Mutating an antibody Fv against a DNA topoisomerase

The target was a DNA topoisomerase (ATP-hydrolyzing) from Bilateria, possibly a single domain of it.

Target sequence: MDEQRFACSGEIAILSDDTVEITELPIRVWTQNYKESVVEAMLEGSEKQKYTIQDYKEYHTDATVRFVIKMTKEKLREAEMEGLHKVFKLQTAINTTSMVLFDAAGCLRK

Starting Fv, with its heavy (H:) and light (L:) chains each numbered sequentially: VH: EVQLVESGGGVVQPGGSLRLSCAASGFNFDVFFMSWIRQAPGKGLEWVSGISSDGSETYYRDSVKGRFTISRDNSRKTLYLQMNSLRAEDTAVYYCARLRSPFNTHLKKYYWGQGTTVTVSS VL: DIVMTQTPLSLPVTPGEPASISCRSNQDLLDSDGYNFLEWYLQKPGQSPRLLIYKASNRDSGVPDRFSGSGAGTDFTLRISRVEAEDVGVYYCMQSLQLPYTFGQGTKVDIK

Folding the sequences together gives this model.
Amino acid sequence: MDEQRFACSGEIAILSDDTVEITELPIRVWTQNYKESVVEAMLEGSEKQKYTIQDYKEYHTDATVRFVIKMTKEKLREAEMEGLHKVFKLQTAINTTSMVLFDAAGCLRK
Amino acid sequence: EVQLVESGGGVVQPGGSLRLSCAASGFNFDVFFMSWIRQAPGKGLEWVSGISSDGSETYYRDSVKGRFTISRDNSRKTLYLQMNSLRAEDTAVYYCARLRSPFNTHLKKYYWGQGTTVTVSS
Amino acid sequence: DIVMTQTPLSLPVTPGEPASISCRSNQDLLDSDGYNFLEWYLQKPGQSPRLLIYKASNRDSGVPDRFSGSGAGTDFTLRISRVEAEDVGVYYCMQSLQLPYTFGQGTKVDIK
């Protein structure tokens, strides 16, 4: 039974053939946790990490999130074909019993 | 586990040539800057050459420029150093290494191979 | 090229006592993002170099906390708070701010 689950998405955009920008994380995804578990894990270059990044920069404020991420052109092309939200772990599921209402352009989708 | 394994060292006369290889495993070789570092017997460490992840940018210390050529084959996960016009002062252990590139601010894991010995003597 | 100068070149030590190694560059190693790109390595006899410290002050994983790096700009220090017998070898600083990367001359640490 998953009638009580919704997907929430962050925001990611391609800035150039070797650069992506993340400007929004999914709800309940905290910036420091995302950085440590996703962004820095992608720097390590283990063979299980298909989409190794080359570097990142942070431009956060108290109210906003911004990561600028460098990748090889080949890896960015492959990441785009698989789906950037999937590759950068920018989708989460929530259930209706823990739902917090957001504007209709926000995280809730079914 | 990450491994860097050098090969191709040996004894060669001055003016001769050798090609060093470095087989990489345990990491995504094709996204990293790679370097060669050498150490003459009883001497310190000396960075020799580096190459960008796609091979498009190559870098050399002045004393080897024009004589040594760094290259890579990403499909084989292998780094190369072609050494021509060898001199006695090129005698050293040569290490393959993954170090930061000048354009990577956050790389934390550096790796070195065990080295391969090059001896240039008449 | 950036010139790296280590002192001392030879450092006899007594186990249990502190030790310090100095590294000085002829250029500022601070990059535009505020990082000092200075590394410290230990090379034990018969082995390849092992990274101890990166970006002047960050210990590599698995490096004992008796090792610490400090300094900024042109002057850097590696400190061993309590030397152990396993710490013998040659210590090198390296700048990784710009190519060609350059090393200090090495400091041989040995038991008195």

All structures and binding outcomes here were predicted by computation, and none came from an assay.

Round 1 made H:N28D in CDR-H1 and H:F103W in CDR-H3, which raised predicted affinity relative to the starting design. H:D28 kept the asparagine's hydrogen bonds to the backbone of target G45 and to T52, but lost those to the backbone of S46 and Q49. In exchange it packed against G45 and T52 and formed a salt bridge with target K75. Position 103 only grazed target D55, before and after. The new charge pair was the likelier source of the gain, though neither mutation was tested alone. Both entered the working design.

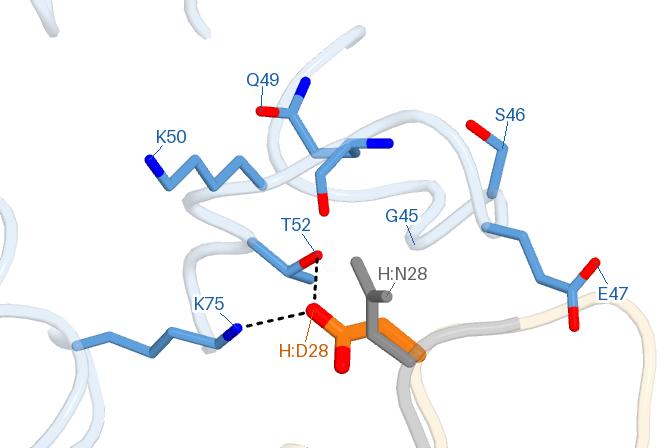
H:N28D beside target G45, T52 and K75, with the old side chain in gray, the new one in orange and target residues in blue. Dashes in these pictures mark polar contacts in a single prediction; the text follows the consensus of the predictions, so the two can differ.

Round 2 combined H:N104L, H:T105K and H:L107Y in CDR-H3, a large loss for predicted binding. H:N104 had hydrogen-bonded to the backbone of target Q54, H:T105 had hydrogen-bonded to D55, and H:L107 had brushed L43. The variant could not be placed reliably on the target, so its contacts were unknown. A lysine near target K57 or the extra bulk may have been responsible. The mutations were dropped.

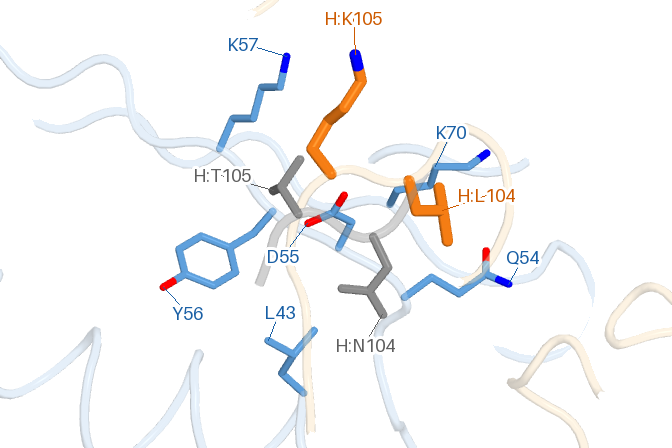
H:N104L and H:T105K near target Q54, D55, Y56 and K57.

With H:F27N and H:D28I in round 3, the binder was expected to bind far worse than the working design. Again no dependable complex emerged. Isoleucine could supply neither the salt bridge to target K75 nor the side-chain hydrogen bond to T52. H:F27 had only skimmed the target's G45–E47 loop, but an aromatic residue here often supports the fold of CDR-H1, so either change could have mattered. Neither was kept.

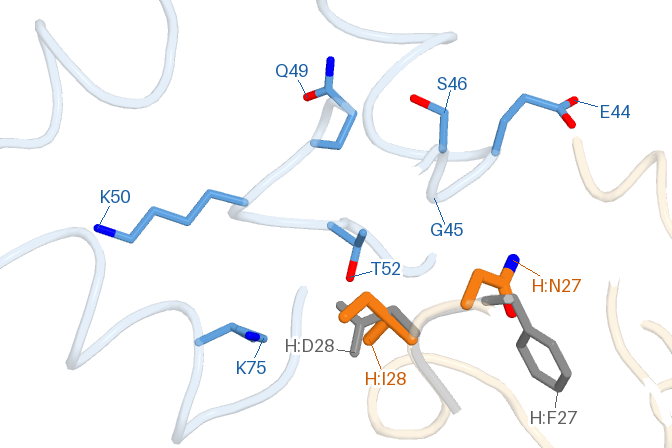
H:D28I and H:F27N near target G45, S46, T52 and K75.

After H:G26L, H:D30G and H:N104S in round 4, the binder was predicted to hold the target more tightly. H:L26 lost the glycine's backbone hydrogen bond to target E47 and lay loosely by S46 and E47. Position 30 made only glancing contact with T72 in either form. H:S104 traded the hydrogen bond to the Q54 backbone for packing against D55, and neighboring H:T105 gained a hydrogen bond to target K57. The smaller residue may have let CDR-H3 settle better along this strand, but no mutation could be credited separately. All three were carried forward.

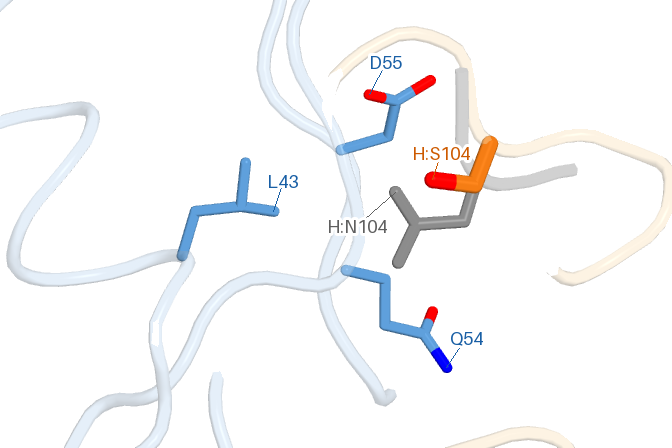
H:N104S with target L43, Q54 and D55.

Round 5 tried H:L26F alone, which made essentially no difference to computed complex formation. Like the leucine, the phenylalanine stayed at the fringe of the target loop, brushing G45 as well as S46 and E47. A larger hydrophobic group apparently had little to bury itself against there. The working design kept H:L26.

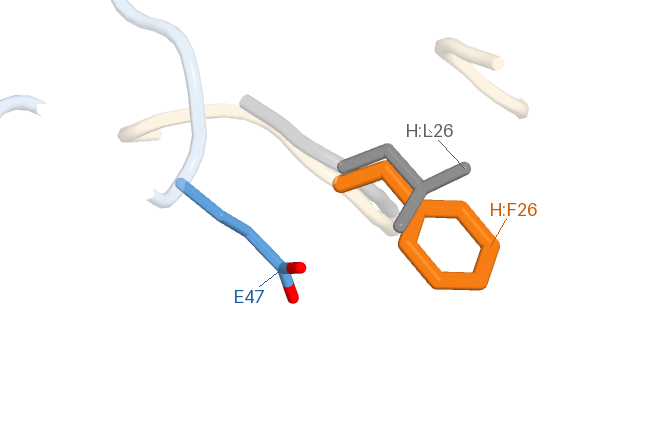
H:L26F next to target E47.

Round 6 joined H:L26F with H:F27M and H:D28E, and predicted affinity fell. Positions 26 and 27 remained marginal contacts. H:E28 preserved the backbone hydrogen bond to target G45 and the salt bridge to K75, but no longer bonded to or packed against T52. A new hydrogen bond from H:R98 to the backbone of target E44 evidently did not compensate. Since H:L26F had been neutral alone, the longer acid or the lost ring at 27 was the probable cause. The set was discarded.

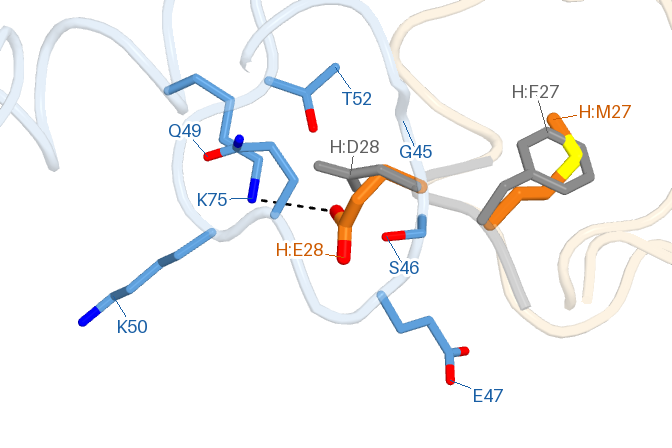
H:D28E and H:F27M among target G45, S46, E47, T52 and K75.

Round 7 introduced H:T105L, a gain for predicted binding. The backbone hydrogen bond to target D55 survived, while the threonine's hydrogen bond to K57 gave way to packing against that residue. Lysine has a long hydrocarbon stem, and covering it with leucine was plausibly worth more than an exposed polar bond competing with water. H:L105 joined the working design.

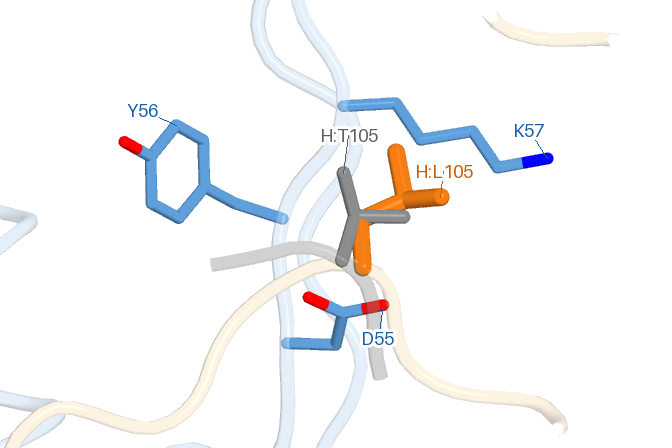
H:T105L alongside target D55, Y56 and K57.

With H:D28E and the CDR-H2 mutation H:S53P in round 8, the binder was expected to bind much worse. Glutamate again kept target G45 and K75 but let go of T52, suggesting that it was too long to serve all of them. Proline, lacking both a hydroxyl and a backbone NH, lost the serine's hydrogen bond to target Q54. H:V31 gained packing against T72, which did not rescue the variant, and both mutations were dropped.

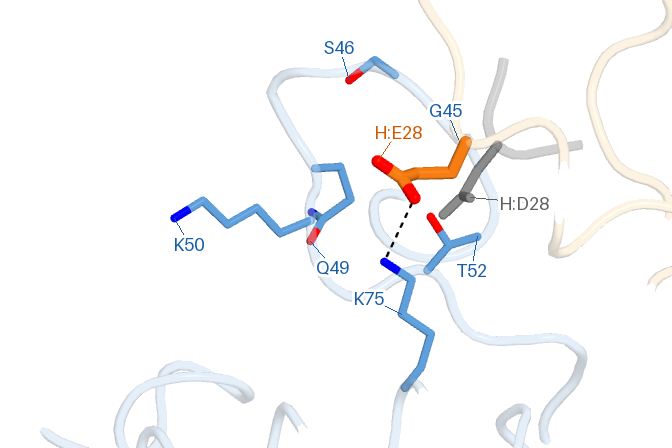
H:D28E with target G45, T52 and K75.

After H:D28S, H:F32W and the CDR-L1 mutation L:D33E in round 9, the modelled hold on the target was far looser. The Fv sat in a different orientation. Position 28 left target G45, T52 and K75 and merely approached E36. Position 32 exchanged its packing on G45 and T52 for a faint contact with E44, and L:E33 lay near T72 without the aspartate's salt bridge to K57. With several anchors altered together, no single cause stood out. None was retained.

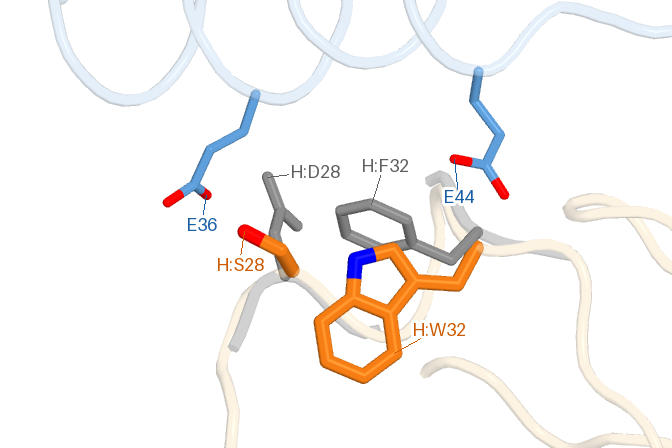
H:D28S and H:F32W near target E36 and E44, with the earlier binder superimposed on the new pose.

Round 10 made H:R98S at the base of CDR-H3, a large loss for computed complex formation. The arginine had only grazed target E44, and the serine had no lasting target contact, so direct contacts did not explain the size of the drop. Elsewhere, H:F27 pressed onto target G45, S46 and E47, while H:V31 lost its packing with K75 and H:F32 with T52. The arginine may have held CDR-H1 in position, and its charge may have suited the acidic surface nearby. It stayed.

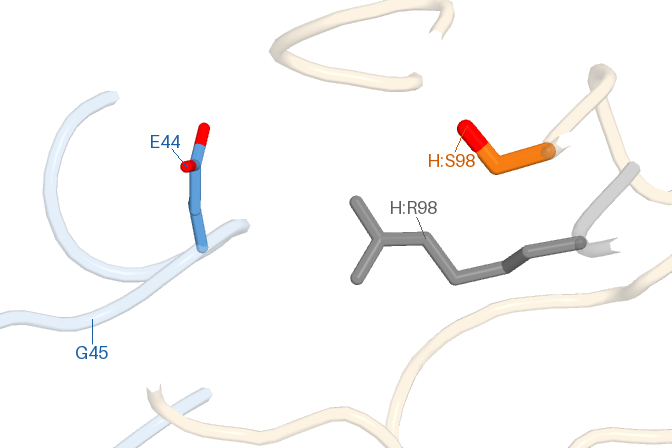
H:R98S near target E44 and G45.

Round 11 paired H:V31S with H:H106N, and predicted affinity dropped sharply. H:V31 had packed against target T52, Q54 and K75 and made a backbone hydrogen bond to Q54. H:H106 had packed against target Y56 and hydrogen-bonded to its backbone, while its own backbone bonded to D55. The variant had no trustworthy placement. Smaller polar side chains probably removed useful packing, though the blame could not be divided. Both were rejected.

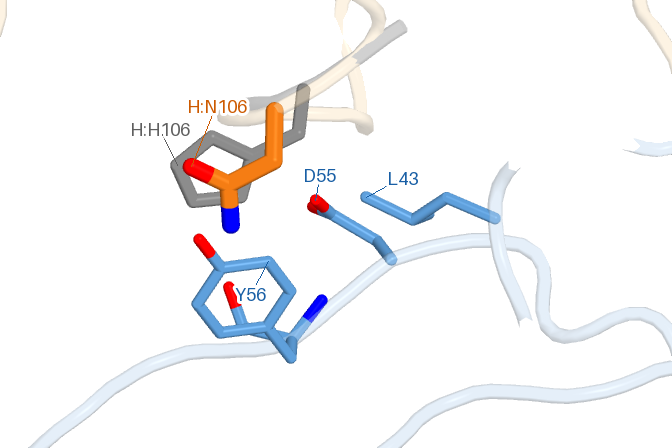
H:H106N by target L43, D55 and Y56, with the variant superimposed on the earlier design's pose.

Round 12 tested H:F27L and H:F32M, a heavy loss for predicted binding. No convincing complex was obtained. H:F32 had lain against target G45 and T52, with H:F27 at the edge of the G45–E47 loop. Both replacements were still hydrophobic, which suggested that a ring's shape mattered at one or both sites. The phenylalanines remained.

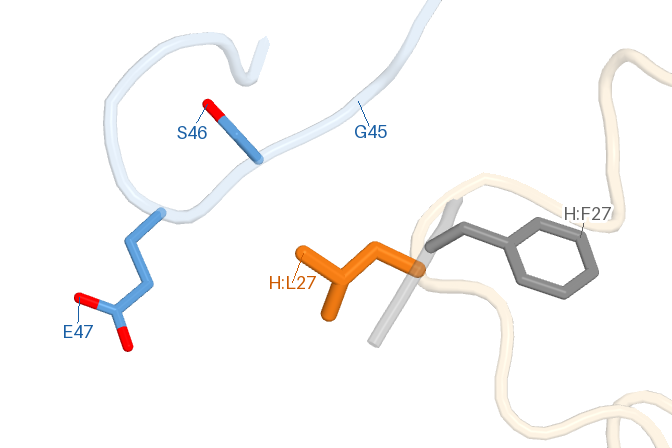
H:F27L near target G45, S46 and E47.

With H:S53P alone in round 13, the binder was expected to bind worse. The hydrogen bond to target Q54 became a passing contact, and proline may also have strained CDR-H2. The drop was smaller than in round 8, implying that H:D28E had added a cost of its own there. H:S53 was kept.

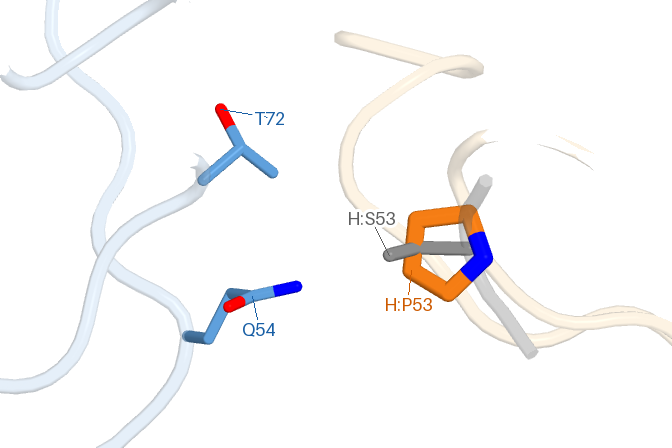
H:S53P with target Q54 and T72.

After H:F32V, H:S53T and H:L105I in round 14, the binder was predicted to hold on far more loosely. The short H:V32 no longer reached target G45 or T52, and H:T53 packed against T72 instead of bonding to Q54. H:I105 preserved the leucine's contacts with D55 and K57, so the first two mutations were the likelier causes. H:F27 moved against the G45–E47 loop as in round 10, again without making up the loss. All three were dropped.

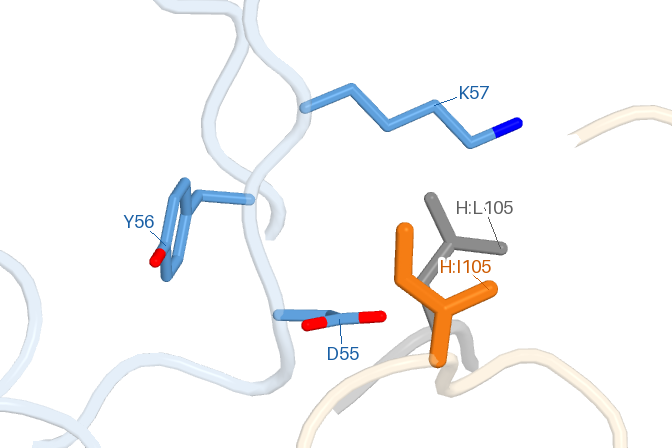
H:L105I beside target D55, Y56 and K57.

The best design overall was the one from round 7, carrying H:G26L, H:N28D, H:D30G, H:F103W, H:N104S and H:T105L. It was predicted to bind far better than the start, with a confidently modelled interface.

Final sequence: VH: EVQLVESGGGVVQPGGSLRLSCAASLFDFGVFFMSWIRQAPGKGLEWVSGISSDGSETYYRDSVKGRFTISRDNSRKTLYLQMNSLRAEDTAVYYCARLRSPWSLHLKKYYWGQGTTVTVSS VL: DIVMTQTPLSLPVTPGEPASISCRSNQDLLDSDGYNFLEWYLQKPGQSPRLLIYKASNRDSGVPDRFSGSGAGTDFTLRISRVEAEDVGVYYCMQSLQLPYTFGQGTKVDIK

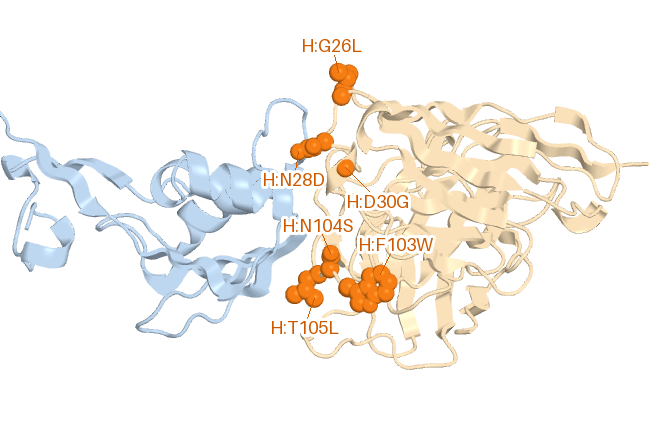
The whole final complex, with the target in pale blue, the binder in pale orange and side chains that differ from the start as orange spheres.

The predictions favored a binder that gripped two neighboring parts of this target. Around G45, T52 and K75, they favored a short acid at H:28, a compact hydrophobic residue at H:31 and phenylalanine at H:32. Along the Q54–K57 strand, they favored serine at H:53 for its bond to Q54, leucine at H:105 against K57 and histidine at H:106 against Y56, with backbone hydrogen bonds to D55 and a small serine at H:104. Salt bridges from H:K108 to target E40 and from L:D33 to K57 completed the interface, although neither was tested in isolation.

Extra bulk at H:26 brought no predicted benefit. The clearest things to avoid were proline at H:53 and serine in place of H:R98, which mattered despite little direct contact. Every variant that replaced H:D28, H:F27, H:V31, H:F32 or H:H106 was also predicted to bind worse, though always with other mutations present.